# Shaping a minibinder against a Thermoplasmata zinc metalloprotease

The target is a zinc metalloprotease from Thermoplasmata, possibly just one domain of it: MRFPEETEIKKLRKNLDITQSELAAMSGVSQSTIAKMERGVIKGSYDAVTKIFTVLEQEMDRRRQGLRAKDVMTSDVVSVQLGQNIRQASDIMRASGYSQLPVFDGKRAVGSISEYDILNRLREGEKMDDLGARSVGSMMDDPYPVVTEETPVEALTSLLSTTDAVLVSKKGDIVGILTRSDVLKLITAENQ

The starting design is a 63-residue minibinder: SDDGDSPADQAFIAFLKKLNFAEQVSLLASLIRKARRSGGGRKAVLAQMVKVQIKFMEKKYKR

The two are predicted to dock like this:
């Protein structure tokens, strides 16, 4: 027995967008029994509870394995434009809470810039006023890899071992971004 | 202790540092599944490992 069944069953079922009738069909526990358990009217038998949680856990695993980039990406891509300077990039990072940003030239991803790169230049002796006035284009790194919106999350996890972020495209346009933090949040959502 | 102070927690963090991001994700998912299906003292140990790993990864991987 993990937690009070009535609260946990309803929470997990609703998160998975499964009806009581569907859970009944999948678990072999009657819909009436599930409804009563969710309302706290009865305490489920060990067998009933085991069948229900087995189905819910299997469905959570199946949903995660079926996730694509479009399902987990951040659609509002916070970025900096090629013609902007390092002070502007730093301000955007601070305001957004991001430690790295893609660099765009219009709609094209042309580079990347990170808080780490800026801090390293300061450690090497560059003055903040001089550094801040430099163009992003003079300092940027290569652009993040681009994947399609249909890319499976498993492939993204592997790619994120060698890059801090990936960009997501739809019909040639950048429509989203994914970071290591986004994947971590996905994994930890199961441990609520 | 609760924030990686114990020798066991410190040893686990040292192990995590040897893994790349994909390996850390795979391990975390495995620990969560094992903790979910365990009981008693085994569950408590696994839950502590999950807590320690999540804290380590959240600190390491910024948005």
């Amino acid at each position: 027995m993990r937690f009070p069944e009535e609260t946990e069953i309803k929470k997990l079922r609703k998160n998975l967008d499964i009806t009581q009738s569907e859970l009944a069909a999948m678990s072999g526990v009657s819909q009436s029994t599930i409804a009563k358990m969710e309302r706290g009217v009865i305490k489920g038998s060990y067998d009933a509870v085991t069948k229900i949680f087995t189905v819910l856990e299997q469905e959570m695993d199946r949903r995660r394995q079926g996730l694509r980039a479009k399902d987990v990406m951040t659609s509002d891509v916070v970025s900096v434009q090629l013609g902007q300077n390092i002070r502007q990039a730093s301000d955007i990072m601070r305001a957004s809470g991001y430690s790295q940003l893609p660099v765009f030239d219009g709609k094209r991803a042309v580079g990347s810039i990170s808080e780490y790169d800026i801090l390293n230049r300061l450690r090497e002796g560059e003055k903040m006023d001089d550094l801040g006035a430099r163009s992003v284009g003079s300092m940027m790194d290569d652009p993040y890899p681009v994947v399609t919106e249909e890319t499976p999350v498993e492939a993204l996890t592997s790619l994120l071992s060698t890059t801090d972020a990936v960009l997501v495209s739809k019909k040639g346009d950048i429509v989203g971004i994914l970071t290591r933090s986004d994947v971590l949040k996905l994994i930890t959502a199961e441990n609520q | 202790s609760d924030d990686g102070d114990s020798p066991a927690d410190q040893a686990f963090i040292a192990f995590l540092k040897k893994l790349n991001f994909a390996e850390q994700v795979s391990l975390l998912a495995s620990l969560i599944r094992k903790a979910r299906r365990s009981g008693g003292g085994r569950k408590a140990v696994l839950a502590q490992m999950v807590k320690v790993q999540i804290k380590f990864m959240e600190k390491k991987y910024k948005r």

The site is mostly helical. On the binder's second helix, F21 rests against target T157, L160, R180 and V183, while V25 and L28 meet target I187, and R36 and R37 form salt bridges with target E57. The binder's third helix lies along target L184 and T188, and its tail reaches the target's Y98, S99 and Q100.

Every structure here is computed, and every outcome is inferred from those structures rather than measured. Each candidate carries mutations to the best binder so far, called the incumbent, and is compared with it.

## The tail and the start of helix 2

What happens when the binder's tail takes Y61H/R63Y? The result is a large predicted loss. H61 still touches target R180 and adds S181. Y63 stays against target Y98 and finds V78, I177 and T179, but the backbone hydrogen bonds that R63 made with target S99 and Q100 disappear. The new contacts seem a poor trade for that anchoring, though the histidine may share the blame.

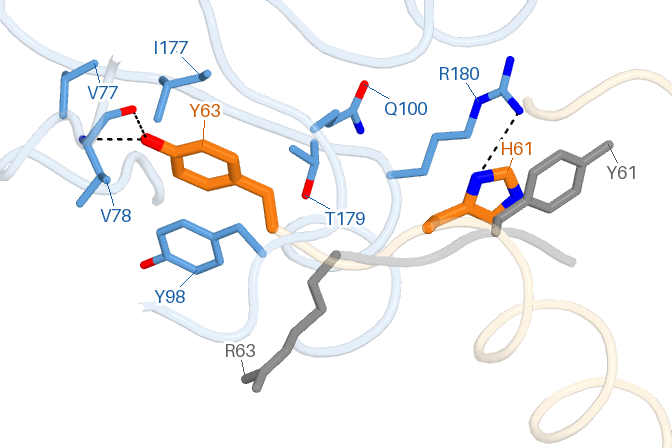
Y61H/R63Y near target V78, Y98, T179 and R180, with old side chains gray, new ones orange and target residues blue. The close-ups each come from a single predicted structure, whose polar contacts are dashed; a bond that most other predictions lack is treated as absent in the text.

How does F21L/E58D, in binder helices 2 and 3, fare? It underperforms badly in silico, with no reliable placement on the target. Leucine is hydrophobic but may fill less of the hollow around target L160 and V183 than the phenyl ring does. Aspartate also shortens the side chain that lay against target L184.

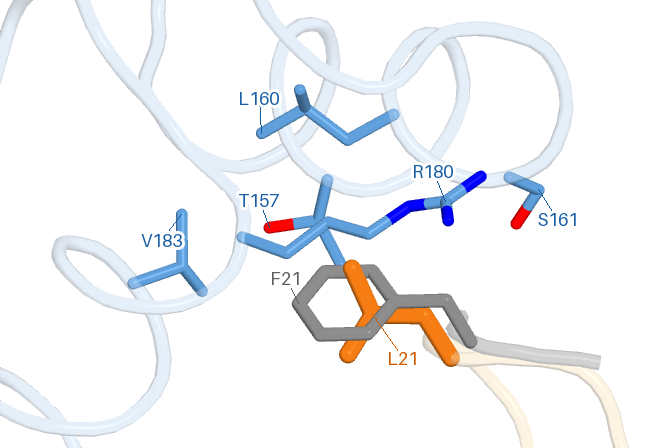
F21L laid onto the incumbent's pose, among target T157, L160, R180 and V183.

What about F21Y/R37Q? This pair is predicted to weaken binding sharply, and its pose is uncertain. Tyrosine keeps the ring but brings a hydroxyl to a largely nonpolar patch, while neutral glutamine cannot reproduce the salt bridge to target E57. Either could be costly.

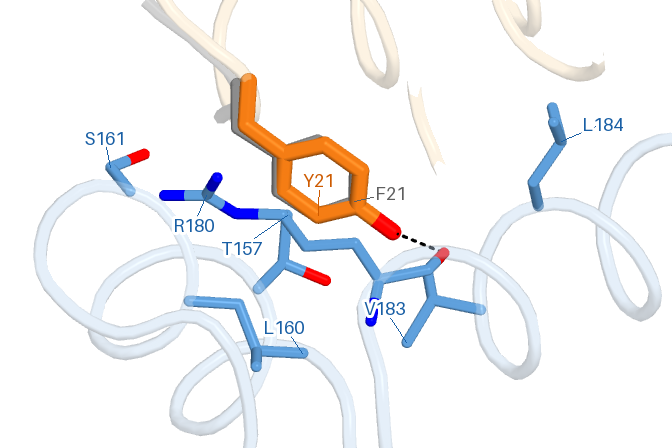
F21Y beside target T157, L160, V183 and L184.

Where does R36K/R63N leave the design? It comes out behind in the prediction. Although K36 is still positive, it leaves target E57 and hydrogen-bonds to N191. N63 keeps target Y98 and bonds to T179, but gives up S99 and Q100. Removing the positive charge near target K185 apparently does not make up for these losses.

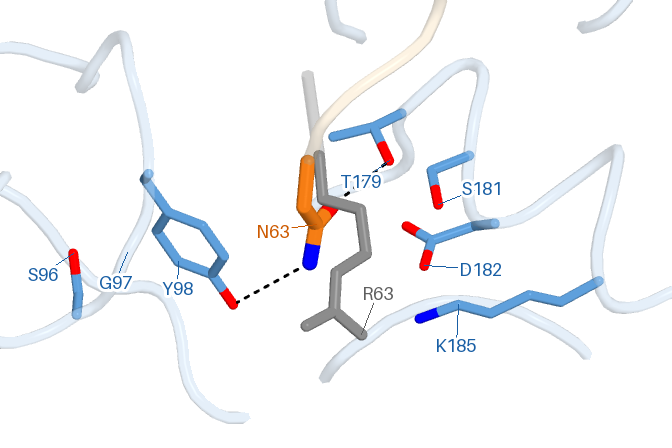
R63N near target Y98, T179 and K185.

Does F21Q/E58M change the picture? The prediction is a steep loss, without a dependable pose. Methionine could plausibly suit target L184, but glutamine puts a polar amide where F21 met target L160 and V183. Burying that amide is a likely penalty, though the pair does not isolate it.

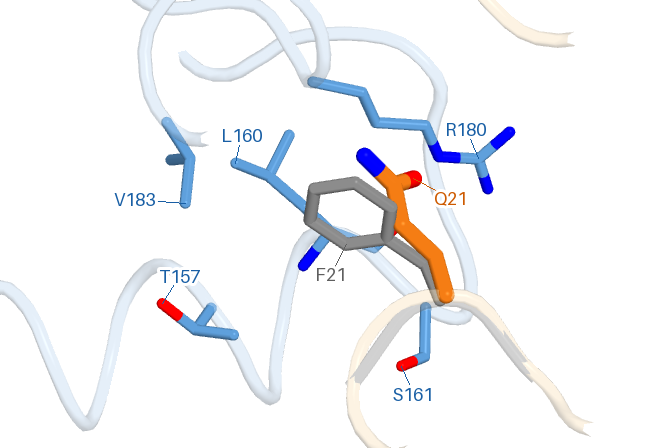
F21Q laid onto the incumbent's pose, facing target T157, L160 and V183.

And A22L/R63M, at the start of helix 2 and the tip of the tail? It is predicted to diminish binding. L22 merely repeats alanine's contacts with target T157 and S161, while neighboring binder N20 loses touch with S161. M63 keeps the backbone bonds to target S99 and gains T179, but lets go of Y98 and Q100. Holding S99 alone may not be enough for the tail.

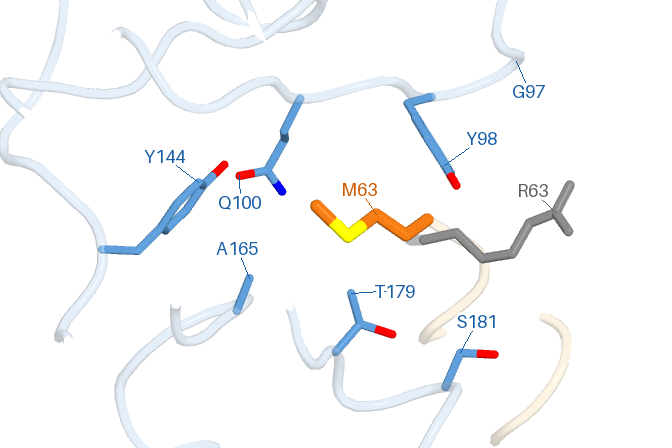
R63M near target Y98, Q100 and T179.

## Along helix 2 and out to the tail

How does the binder respond to N20L/R36Y? It falls far behind in the prediction, and no convincing complex emerges. Leucine removes a polar group from the loop beside target S161, and tyrosine removes a positive charge from beside target E57. Both plausibly mismatch polar parts of the site.

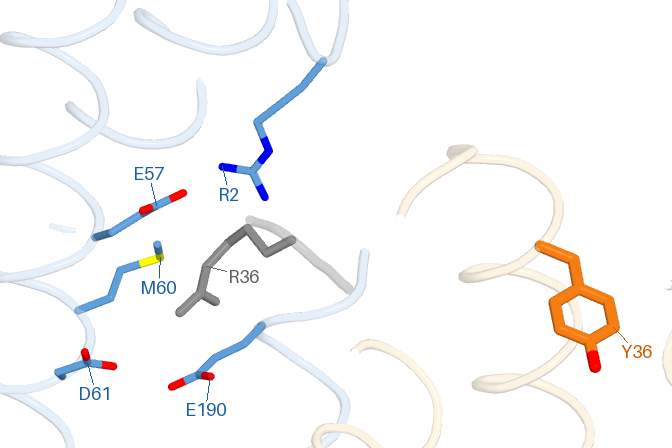
R36Y laid onto the incumbent's pose, near target E57, M60 and D61.

What does F21H/E58R do? It brings a large predicted loss and leaves the binder's position unresolved. Histidine is aromatic, yet smaller and more polar than phenylalanine, so it may suit target L160 and V183 poorly. The charge reversal next to target L184 cannot be judged separately here.

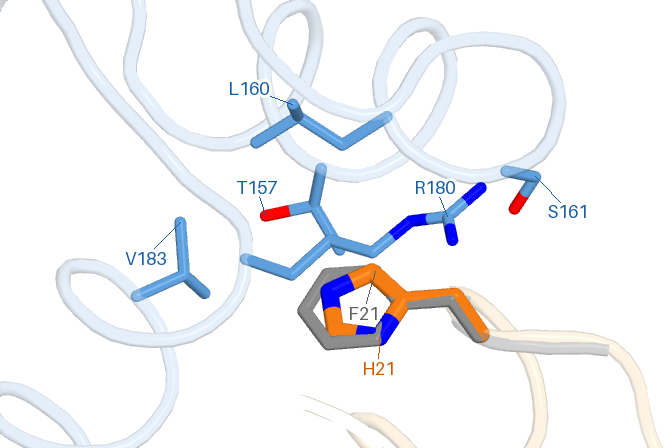
F21H laid onto the incumbent's pose, among target T157, L160, R180 and V183.

What if the mutations are R36T/R63M? The candidate underperforms heavily in silico, with no trustworthy pose. Threonine is short and uncharged, so it cannot form R36's salt bridge with target E57. R63M accompanied a milder loss when paired with A22L, which suggests that position 36 contributes to this one.

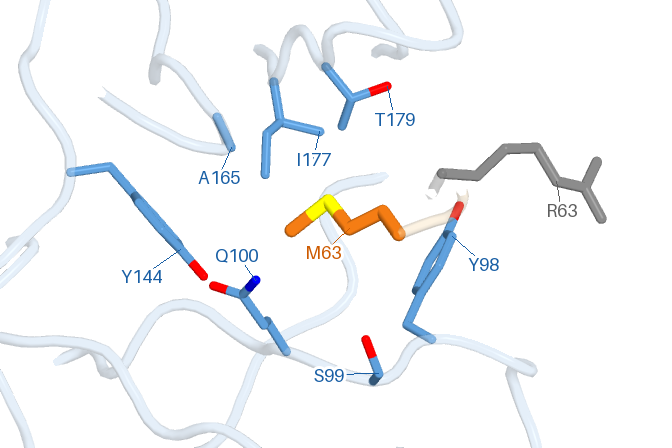
R63M beside target Y98, S99, Q100 and T179.

How do K34R/R36Y work together on helix 2? They are predicted to diminish binding greatly, and the docking is again uncertain. Binder K34 has no steady target contact, so an arginine there is probably ill placed to take over at target E57. R36Y has now accompanied a large loss with different partners, casting suspicion on the tyrosine.

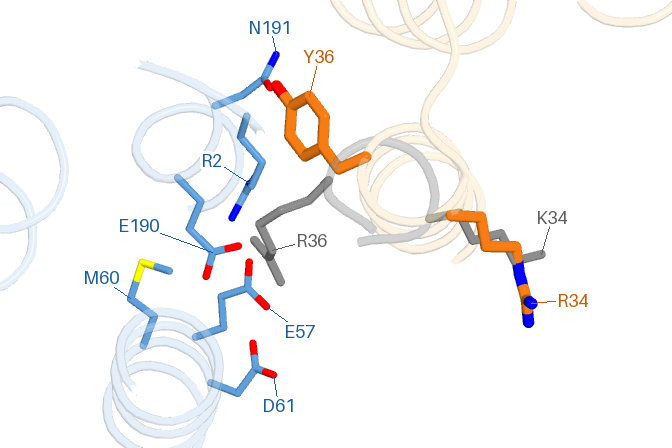
K34R/R36Y laid onto the incumbent's pose, near target E57, D61, E190 and N191.

What comes of I32M/R63L? The outcome is a severe predicted loss, with no settled pose to inspect. Methionine puts a more flexible chain against target N191, and leucine replaces the long, charged residue that lay along target Y98. Other R63 replacements altered the tail's attachment, so this one may too.

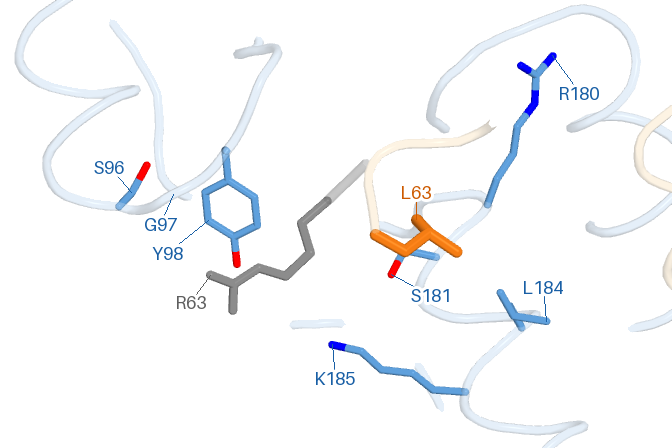
R63L laid onto the incumbent's pose, near target Y98, S181 and K185.

Where does F21V/K62N land? It comes out well behind in the prediction and cannot be placed reliably. Binder K62 only grazes target S99, Q100 and S181, whereas F21 is closely surrounded. Small, branched valine probably leaves that space underfilled, making it the likelier cause.

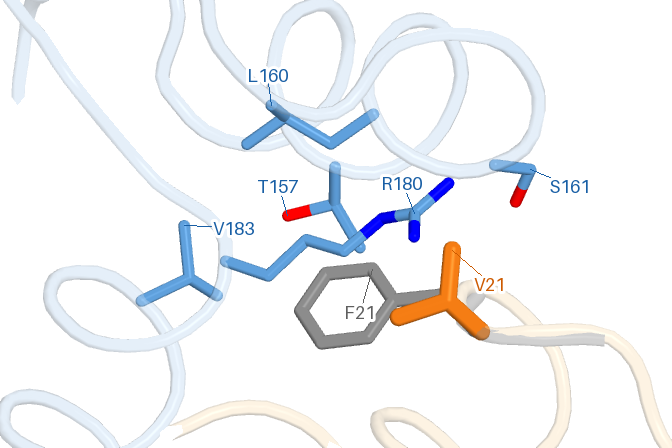
F21V laid onto the incumbent's pose, facing target T157, L160 and V183.

What is the effect of E58R/Y61R, in helix 3 and the tail? It is predicted to weaken binding drastically, with no credible pose. Y61 offered a neutral ring to target R180, and arginine would put like charge there instead. A further arginine beside target L184 might add to the repulsion, since target K185 is also close. The starting design remains the incumbent.

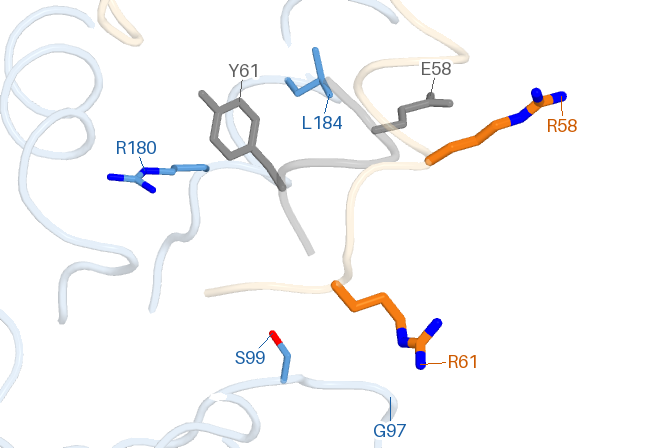
E58R/Y61R laid onto the incumbent's pose, near target S99, R180 and L184.

## The helical faces and the rim

What follows from I32F/K43R, in helices 2 and 3? The pair is predicted to boost binding, and it becomes the incumbent. F32 meets target N191 as isoleucine did, now with a broad ring. K43 had no steady partner, but R43 forms a salt bridge with target E8, perhaps helped by arginine's wider charged tip. That bridge is an appealing explanation, although neither mutation is tested alone.

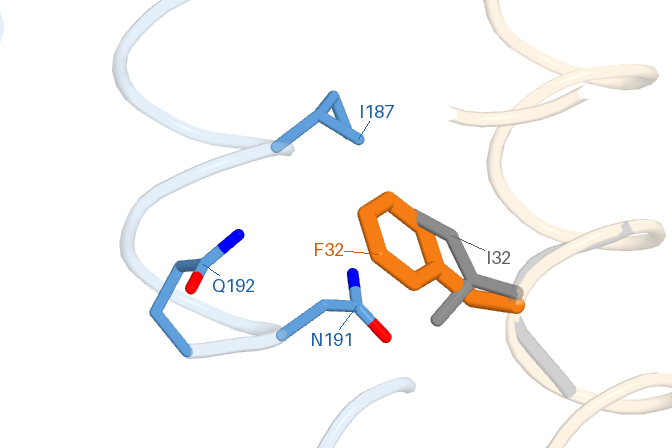
I32F beside target I187, N191 and Q192, with the old binder laid onto the new pose.

How does this incumbent take R36K/R43N? The candidate underperforms in silico. In the incumbent, R36 lies against target E8, L12 and F53, bridges to E57 and hydrogen-bonds to N191. K36 pairs with target E190 instead, and N43 gives up E8, only brushing target R2. The binder shifts: F21 and V25 pick up contacts, but N20 loses its bond to target S161, and L28 and F32 leave target I187 and N191. The arginines appear to help hold the helices in position, and both are kept.

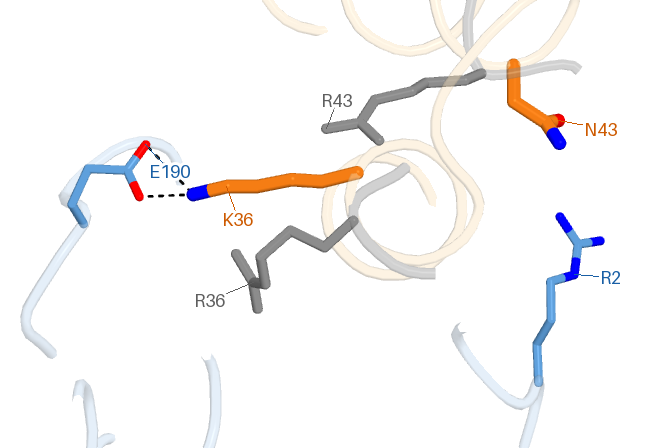
R36K/R43N near target R2 and E190, with the old binder laid onto the new pose.

What about A29Q/E58K, also in helices 2 and 3? It yields a predicted gain and takes over as incumbent, with F32 and R43 retained. A29 made no steady contact, while the longer Q29 reaches target I187. K58 lies against target L184 just as glutamate did, probably through its hydrocarbon stem. The added packing may explain the gain, but the pair shares the credit. Positive charge is evidently tolerated at 58 here, so the earlier losses with E58R may owe more to its partners.

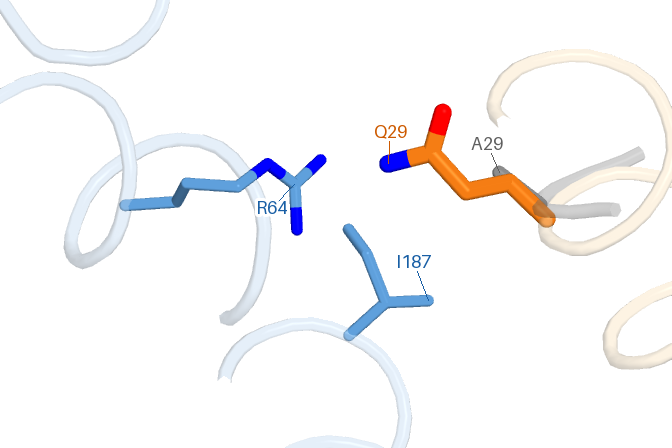
A29Q beside target R64 and I187.

What do Q10L/R42A, in helices 1 and 3, bring? They are predicted to weaken binding markedly. Neither position steadily touches the target before or after, so direct contacts do not explain the result. The pose nevertheless moves. Binder F21 gains target S161 and L184, and Q29 gains R64, but binder L28, I54 and Y61 lose target I187, T188 and R180, respectively. An effect on the binder's own fold is possible, and the incumbent stays.

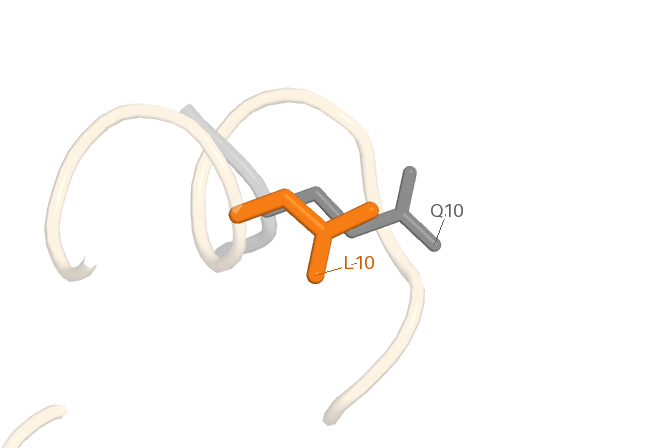
Q10L with the old binder laid onto the new pose, and no target residue near enough to draw.

## The assembled interface

The best design carries A29Q/I32F/K43R/E58K. It comes out far ahead of the start in the prediction, and its interface is modelled with confidence: SDDGDSPADQAFIAFLKKLNFAEQVSLLQSLFRKARRSGGGRRAVLAQMVKVQIKFMKKKYKR

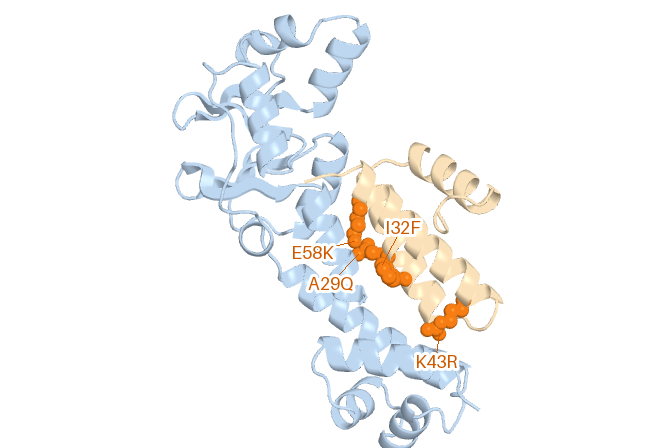
The whole final complex, with the target pale blue, the binder pale orange and side chains that differ from the start as orange spheres.

The predictions favor phenylalanine at binder position 21, against target T157, L160, R180 and V183. Every candidate with a smaller or more polar residue there suffers a large predicted loss, though each also has another mutation. Around it, binder N20 and A22 hydrogen-bond to target S161. Hydrophobic V25 and L28, joined by Q29, cover target I187, and F32 meets target N191. On helix 3, I54 meets target T188, while the long chains of M57 and K58 lie against target L184.

At the rim, the predictions favor arginines: binder R36 and R37 for target E57, and R43 for target E8. Charge alone seems insufficient at 36, where lysine turns to other partners. In the tail, they favor neutral, aromatic Y61 against target R180, and R63 beside target Y98 with backbone bonds to S99 and Q100, despite nearby K185.

The predictions argue against shrinking F21 or making it polar, replacing R36, loosening the tail, and assuming that positions without target contacts are free to change.